# A helical minibinder against a Flavobacteriia peptidyl-prolyl isomerase

A tyrosine projecting from a helix was the landmark of this site on a peptidyl-prolyl cis-trans isomerase from Flavobacteriia. It offered a binder both a ring to lean on and a hydroxyl for hydrogen bonding.

Target sequence: MKNSLVLILLLVMFSCVNNKPRRPIAPKPSTTIFSYTTKELKKLNKVEDDKIKVLIENDSTRTYIKSQYGFWYTYEKQVNEELATPKESDVVEIKYNIKDLKDNLIYSEQELGLLTYKVDKEDFISGLQRGIKLMKTGETITFVLPSYTAFGITGDGNKIGINTSIKSTVTLLNIK

Starting minibinder, 64 residues: DDLYKKKLKKEIKNAFKNIVNLRQKIKENEEKGGDDEETKYLKKQLEILILYLIFMIIEYIQLQ

Predicted starting complex, target first:
Amino acid sequence: MKNSLVLILLLVMFSCVNNKPRRPIAPKPSTTIFSYTTKELKKLNKVEDDKIKVLIENDSTRTYIKSQYGFWYTYEKQVNEELATPKESDVVEIKYNIKDLKDNLIYSEQELGLLTYKVDKEDFISGLQRGIKLMKTGETITFVLPSYTAFGITGDGNKIGINTSIKSTVTLLNIK
Amino acid sequence: DDLYKKKLKKEIKNAFKNIVNLRQKIKENEEKGGDDEETKYLKKQLEILILYLIFMIIEYIQLQ
Repeated sequence: MKNSLVLILLLVMFSCVNNKPRRPIAPKPSTTIFSYTTKELKKLNKVEDDKIKVLIENDSTRTYIKSQYGFWYTYEKQVNEELATPKESDVVEIKYNIKDLKDNLIYSEQELGLLTYKVDKEDFISGLQRGIKLMKTGETITFVLPSYTAFGITGDGNKIGINTSIKSTVTLLNIK
Repeated sequence: DDLYKKKLKKEIKNAFKNIVNLRQKIKENEEKGGDDEETKYLKKQLEILILYLIFMIIEYIQLQ
């Protein structure tokens, strides 16, 4: 039994070091389709970004900040003290909701409950993983997330579909 | 490894669900006389989702 497992591992390693030519005689058909798909997805992402920009520009009640990560955010409650922000491997407690861009609730804060999250060490909404690192304890921030910083092209398999932009209001309760 | 393959399988299932929903939305728009920009946008999303699904299925098979 153990000898069969070792043999399987050796076969995999041997395949990795095989000196056979790697240049195909013809291009792989999927390379052209993959390039097309990536280009078209970038166009859809731009349409989504442009819709969010219009929404934000029309919201005179809030000041939004464009992050370097592709999402926008606005403070609902800002802490002015110089406090630490979450770093990799910190364990944080947050509460949050998920809304559409018209502020209709998709998942309530009560439904999602209190989340204990280990920064950069657990699966979570990618835009919020990055957004949480901007927060001081006691702050509440509303994030406006294009789909590529949220649930992407496949959605969440439930209430959130393909290429869906979301808002999420997040409160950082503590850094443990 | 098995975690990535499990996550990929979940994304494939989500893509199938979204294709059904998106086709229904397109059908509803067309029944309203929709040859508008929204219908064109939905059709582009459907095209891309199908292509992305094919890529995920190919990758899933290659992980066998």

The binder's second helix lay along the target helix bearing that tyrosine, Y36, while its first helix met the target loops around D123 and T154. All structures, and all verdicts on whether binding rose, fell or held steady, came from computation rather than measurement. Each mutant was made from the best design so far, called the parent sequence.

## The target helix and its neighboring loops

The first mutant was L51K/F55M. Binder L51 had rested on target Y36, and binder F55 on target I33, F34 and T37. The pair was predicted to diminish binding and was dropped. No reliable pose emerged, but a charge in a nonpolar contact or the loss of the ring could have been responsible.

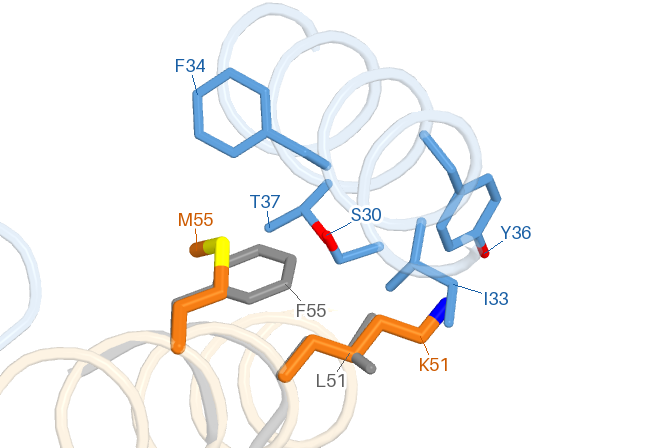
L51K/F55M laid onto the parent pose, with old side chains gray, new ones orange, and target residues including I33, F34, Y36 and T37 blue. Only one of the repeated predictions is pictured each time, with dashes for its possible hydrogen bonds; the description keeps to bonds found in a majority of the models.

In K7N/Y52R, the binder's lysine had formed a salt bridge with target D123, and its tyrosine had covered target I153 and T154. Predicted binding diminished sharply, and the mutant could not be placed with confidence. Breaking the ion pair and pushing arginine against a largely nonpolar patch were both plausible costs.

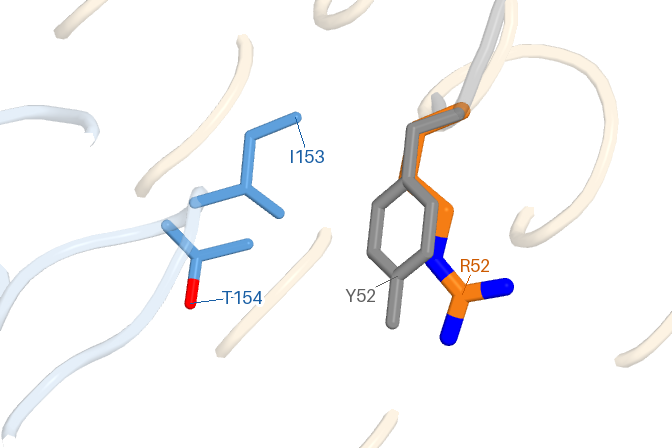
Y52R laid onto the parent pose beside target I153 and T154.

K44G/Q45N shortened adjacent side chains. Binder K44 had hydrogen-bonded to target Y36 and paired with target E40, while binder Q45 had lain against target L44 and I162. These edits were predicted to diminish binding greatly, leaving no dependable pose. Glycine may have cost both polar contacts and helix stability, and asparagine may have lacked reach.

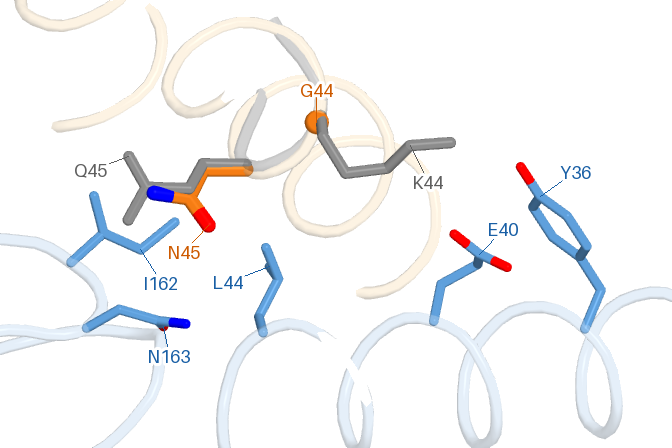
K44G/Q45N laid onto the parent pose near target Y36, E40, L44 and I162.

I48V/Y52V altered the center of the interface, where binder I48 had nestled among target E40, L41, L44 and I153, and binder Y52 had met target I153 and T154. The mutant was predicted to boost binding and became the parent sequence. V48 kept the same partners, whereas V52 only grazed target T37 and I153. As the binder shifted, its K44 settled against target E40 and its L51 against target T37, though its M56 left target T154. Smaller nonpolar side chains perhaps let the helices sit closer.

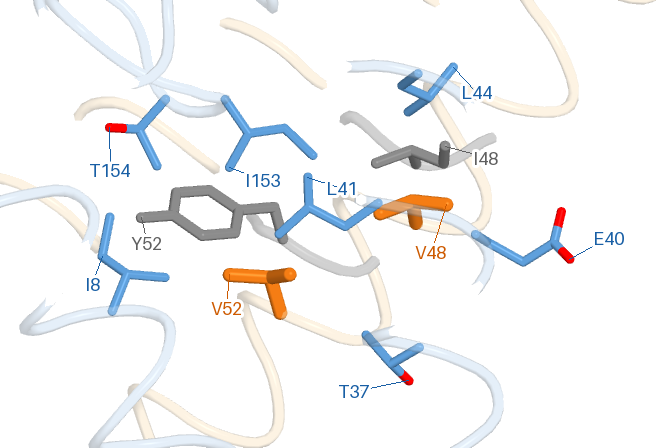
I48V/Y52V among target T37, E40, L41, L44, I153 and T154.

Y4M/A15L lay in the binder's first helix, where Y4 had no lasting partner and A15 only brushed target T154. A steep drop in binding was predicted, with no trustworthy pose. The old contacts explained little, although leucine may have been too bulky for the space beside the target loop.

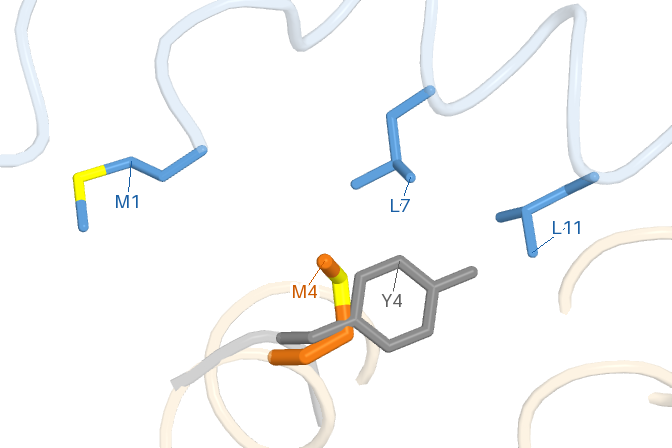
Y4M laid onto the parent pose near target M1, L7 and L11.

K7P/V48A replaced the binder lysine paired with target D123 and the valine seated among target E40, L41, L44 and I153. The combination was predicted to diminish binding severely, and its placement was uncertain. Proline could not keep the salt bridge, and alanine probably underfilled the hollow, so either edit could have contributed.

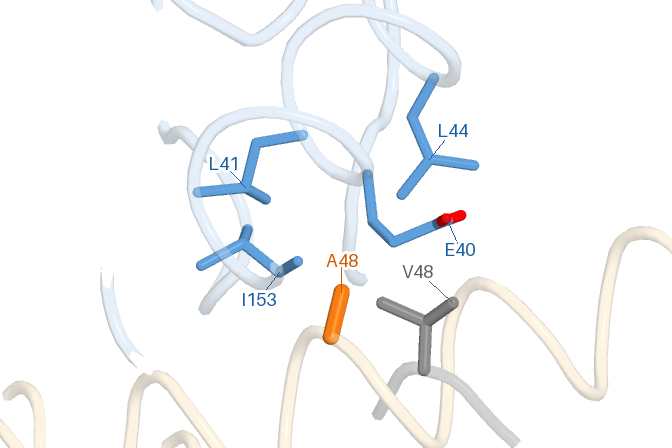
V48A facing target E40, L41, L44 and I153.

## The binder's ends and the middle of its second helix

E59D/Q62I lay near the binder's C-terminus, where E59 had skimmed target F14 and Q62 had skimmed target A26. Predicted binding was essentially unchanged, so the parent sequence stayed. The pose moved and neither new residue found a regular partner, suggesting that those glancing contacts had been worth little.

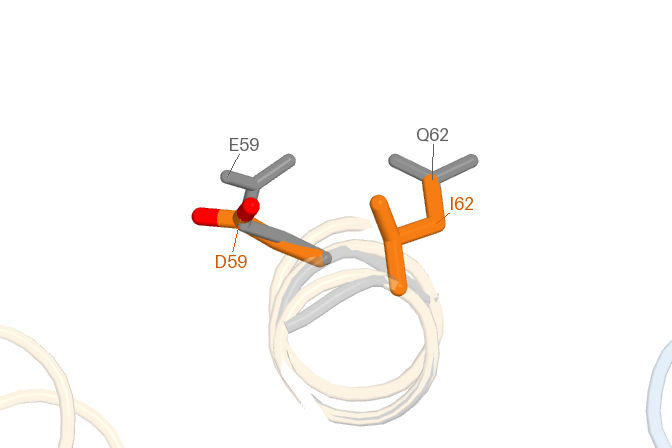
E59D/Q62I, with the parent binder laid onto the mutant's pose.

Q45Y/L63E combined an edit at binder Q45, which had leaned on target L44, with one at binder L63, which had made no consistent contact. This mutant was predicted to diminish binding greatly and gave no reliable pose. A bulky ring crowded between the target's helix and loop seemed the likelier cause, although that edit was not tested alone.

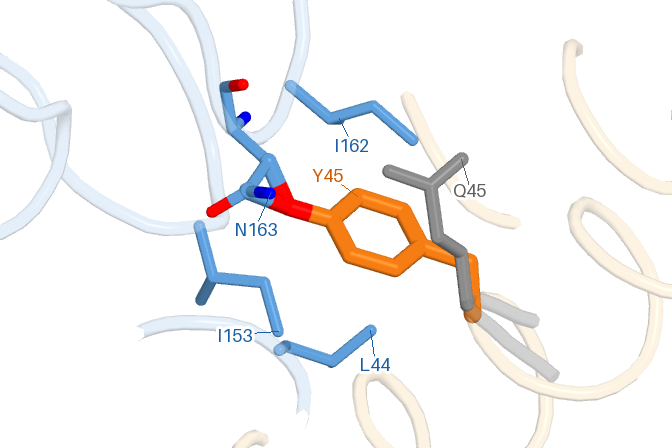
Q45Y beside target L44, I153, I162 and N163.

In L3P/E59I, binder L3 had lacked a stable partner, and binder E59 had lightly touched target F14. The edits left predicted binding about level and were not kept. In a shifted pose, I59 lay against target L9, but this peripheral nonpolar contact brought no evident net gain.

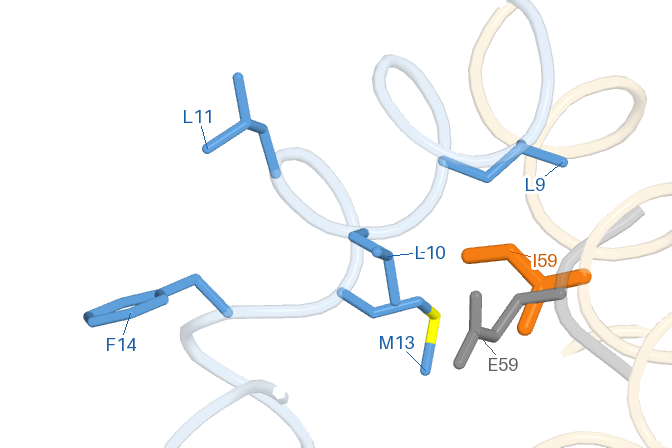
E59I near target L9, L10, M13 and F14.

Q62R/L63D put charges where binder Q62 had grazed target A26 and binder L63 had held no lasting contact. Binding was predicted to stay much the same, and the parent sequence was retained. The binder shifted without either new residue engaging the target. Tolerance of an acid at position 63 added to the suspicion that Q45Y had caused the earlier loss.

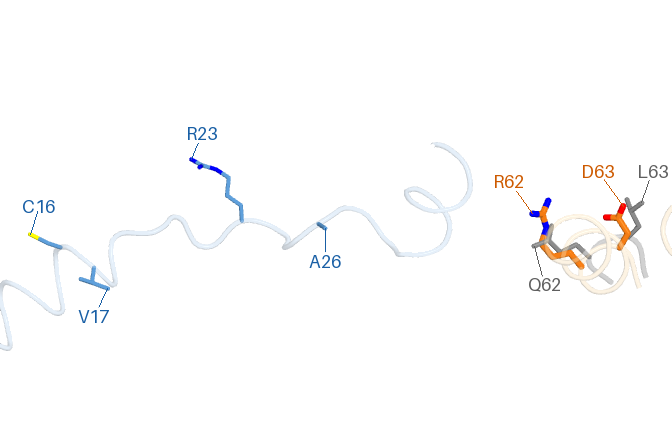
Q62R/L63D with target C16, V17, R23 and A26.

I61Y/Q64S changed binder residues that had no persistent contact with the target. No real change in binding was predicted, and the edits were set aside. Their replacements were equally unengaged, as expected of positions outside the interface.

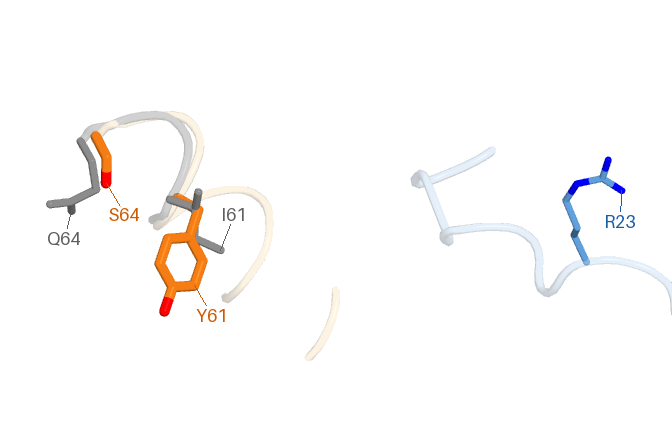
I61Y/Q64S near target R23.

## Along the target helix, from I33 to V47

K44Y/L51V flanked the landmark tyrosine. Binder K44 had bonded to target Y36 and E40, while binder L51 had pressed on target Y36 and T37. Predicted binding diminished steeply. In the altered pose, binder Y44 hydrogen-bonded to target E40 and lay against it and target L44, while binder V51 reached only target T37. Binder E47 also lost target Y36, and binder Q45 lost target L44. New packing of binder V52 on target L41 and binder M56 on target T154 evidently did not compensate. Releasing Y36 and losing the salt bridge probably explained the decline.

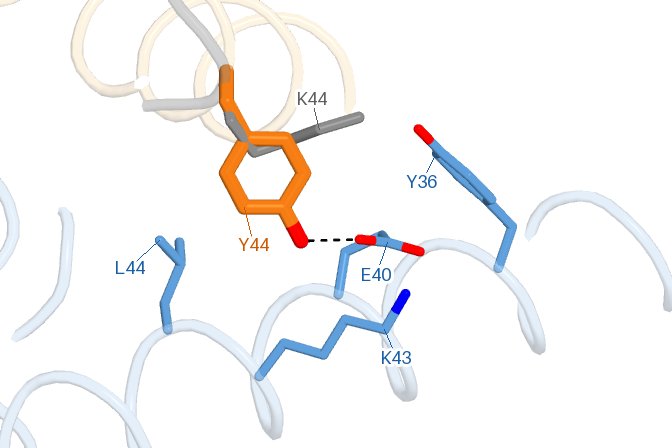
K44Y beside target Y36, E40, K43 and L44.

In V20P/F55L, binder V20 had no regular partner, whereas binder F55 had spread across target V12, P29, I33, F34 and T37. The pair was predicted to boost binding, and both edits entered the parent sequence. L55 retained target I33, F34 and T37, and a shift brought binder N18 against target I162. Leucine may have fitted the patch more neatly, or proline, usually disruptive within a helix, may have adjusted the first helix's path.

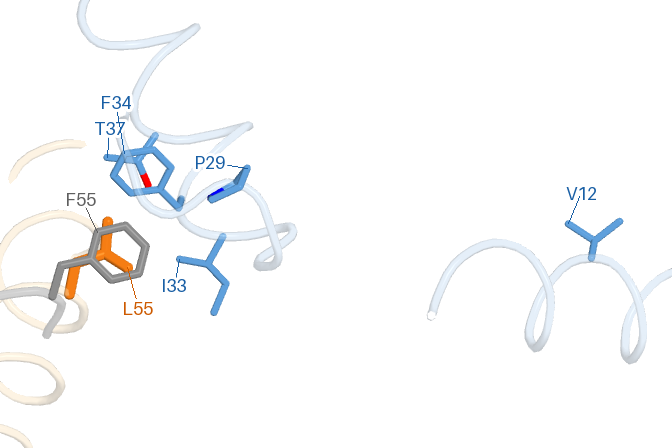
F55L with target V12, P29, I33, F34 and T37.

E11K/Y41L reversed the charge of binder E11, which had brushed target T154, and removed the ring of binder Y41, which had rested on target L44 and V47. A boost in binding was predicted, making this the new parent sequence. Both new residues touched those respective partners only lightly, but the pose moved and binder Q45 gained target N163. Less bulk may have permitted that approach, and lysine may have suited loops bearing target D123 and D156, though the contacts did not settle the cause.

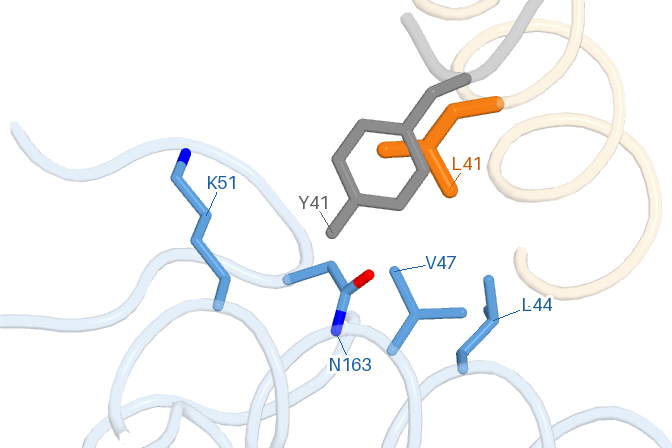
Y41L near target L44, V47, K51 and N163.

## The target loops and the binder's turn

L3M/K10R changed binder L3, which had no steady partner, and binder K10, which had skimmed target D156. Predicted binding held about even, so neither edit was carried forward. R10 formed a salt bridge with target D123, which M3 also grazed. An extra ion pair at the rim may have barely repaid the cost of shedding water.

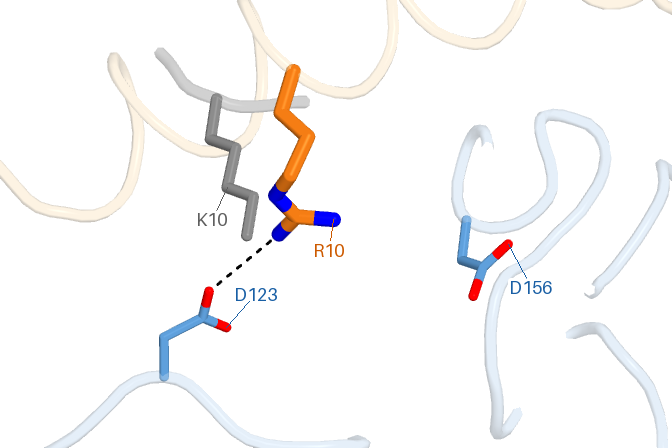
K10R with target D123 and D156.

N29M/D36P lay late in the binder's first helix and in the connecting loop, where neither original residue had engaged the target. The mutant was predicted to leave binding roughly as it was, and the parent sequence stood. The new residues also found no partners, probably because the turn lay too far from the target.

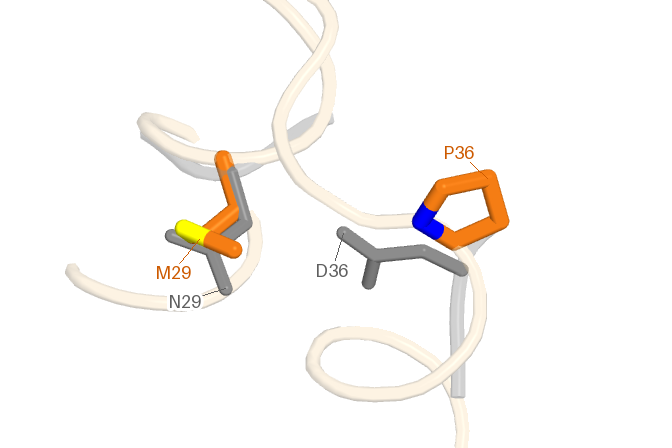
N29M/D36P around the turn between the binder's helices.

In L49E/L53F, binder L49 had sat against target I153, T154 and I162, while binder L53 had made no sustained contact. The edits were predicted to diminish binding drastically and were discarded. No pose was dependable, but burying a carboxylate between isoleucines would likely have been costly, and phenylalanine might also have disturbed the binder's own packing.

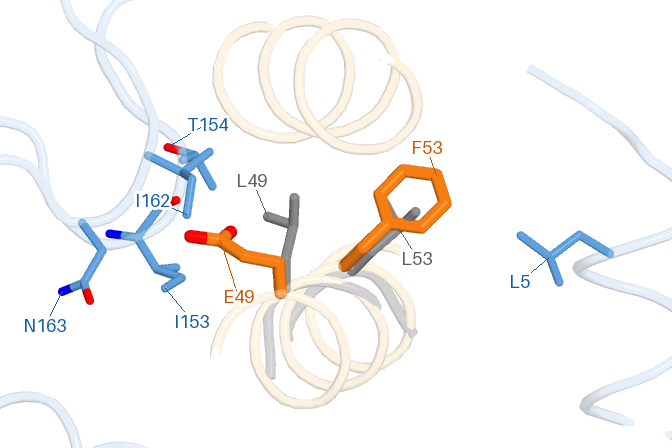
L49E/L53F laid onto the parent pose near target I153, T154 and I162.

## The interface as a whole

The best design carried E11K/V20P/Y41L/I48V/Y52V/F55L. It was predicted to bind far better than the starting design, with a confidently modelled interface.

Final sequence: DDLYKKKLKKKIKNAFKNIPNLRQKIKENEEKGGDDEETKLLKKQLEVLILVLILMIIEYIQLQ

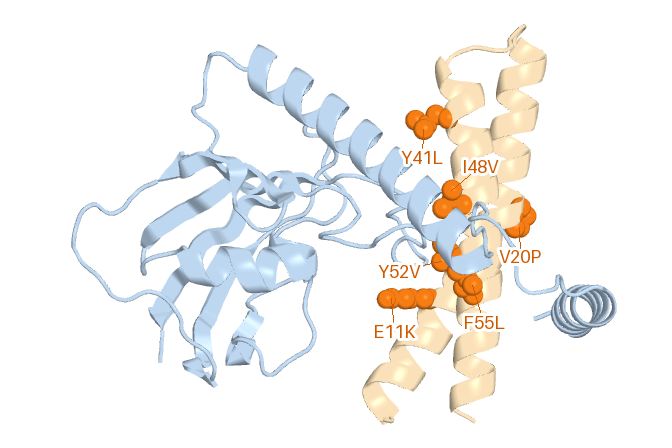
The final complex, with the target pale blue, the binder pale orange, and side chains that differ from the start as orange spheres.

The predictions favored a stripe of moderately sized aliphatic residues on the binder's second helix. V48 filled the hollow by target L41, L44 and I153, L49 and V52 met the target loop at I153, L51 rested on target Y36 and T37, and L55 covered target I33, F34 and T37.

Polar residues framed this stripe. Binder K44 paired with target E40, binder E47 hydrogen-bonded to target Y36, and binder Q45 to target N163. On the binder's first helix, K7 paired with target D123, while N14, K17 and N18, which were never varied, bonded to the target backbone at G155, G157 and T154, respectively.

Because edits came in pairs, the warnings remained inferences. The predictions disfavored mutants with charges at binder positions 49, 51 or 52, alanine at 48, added bulk at 15, or replacements for K7, K44 or Q45. The turn and C-terminal end generally tolerated change but offered no gain. Overall, they favored a compact nonpolar center, with the contacts to target Y36 and the flanking salt bridges preserved.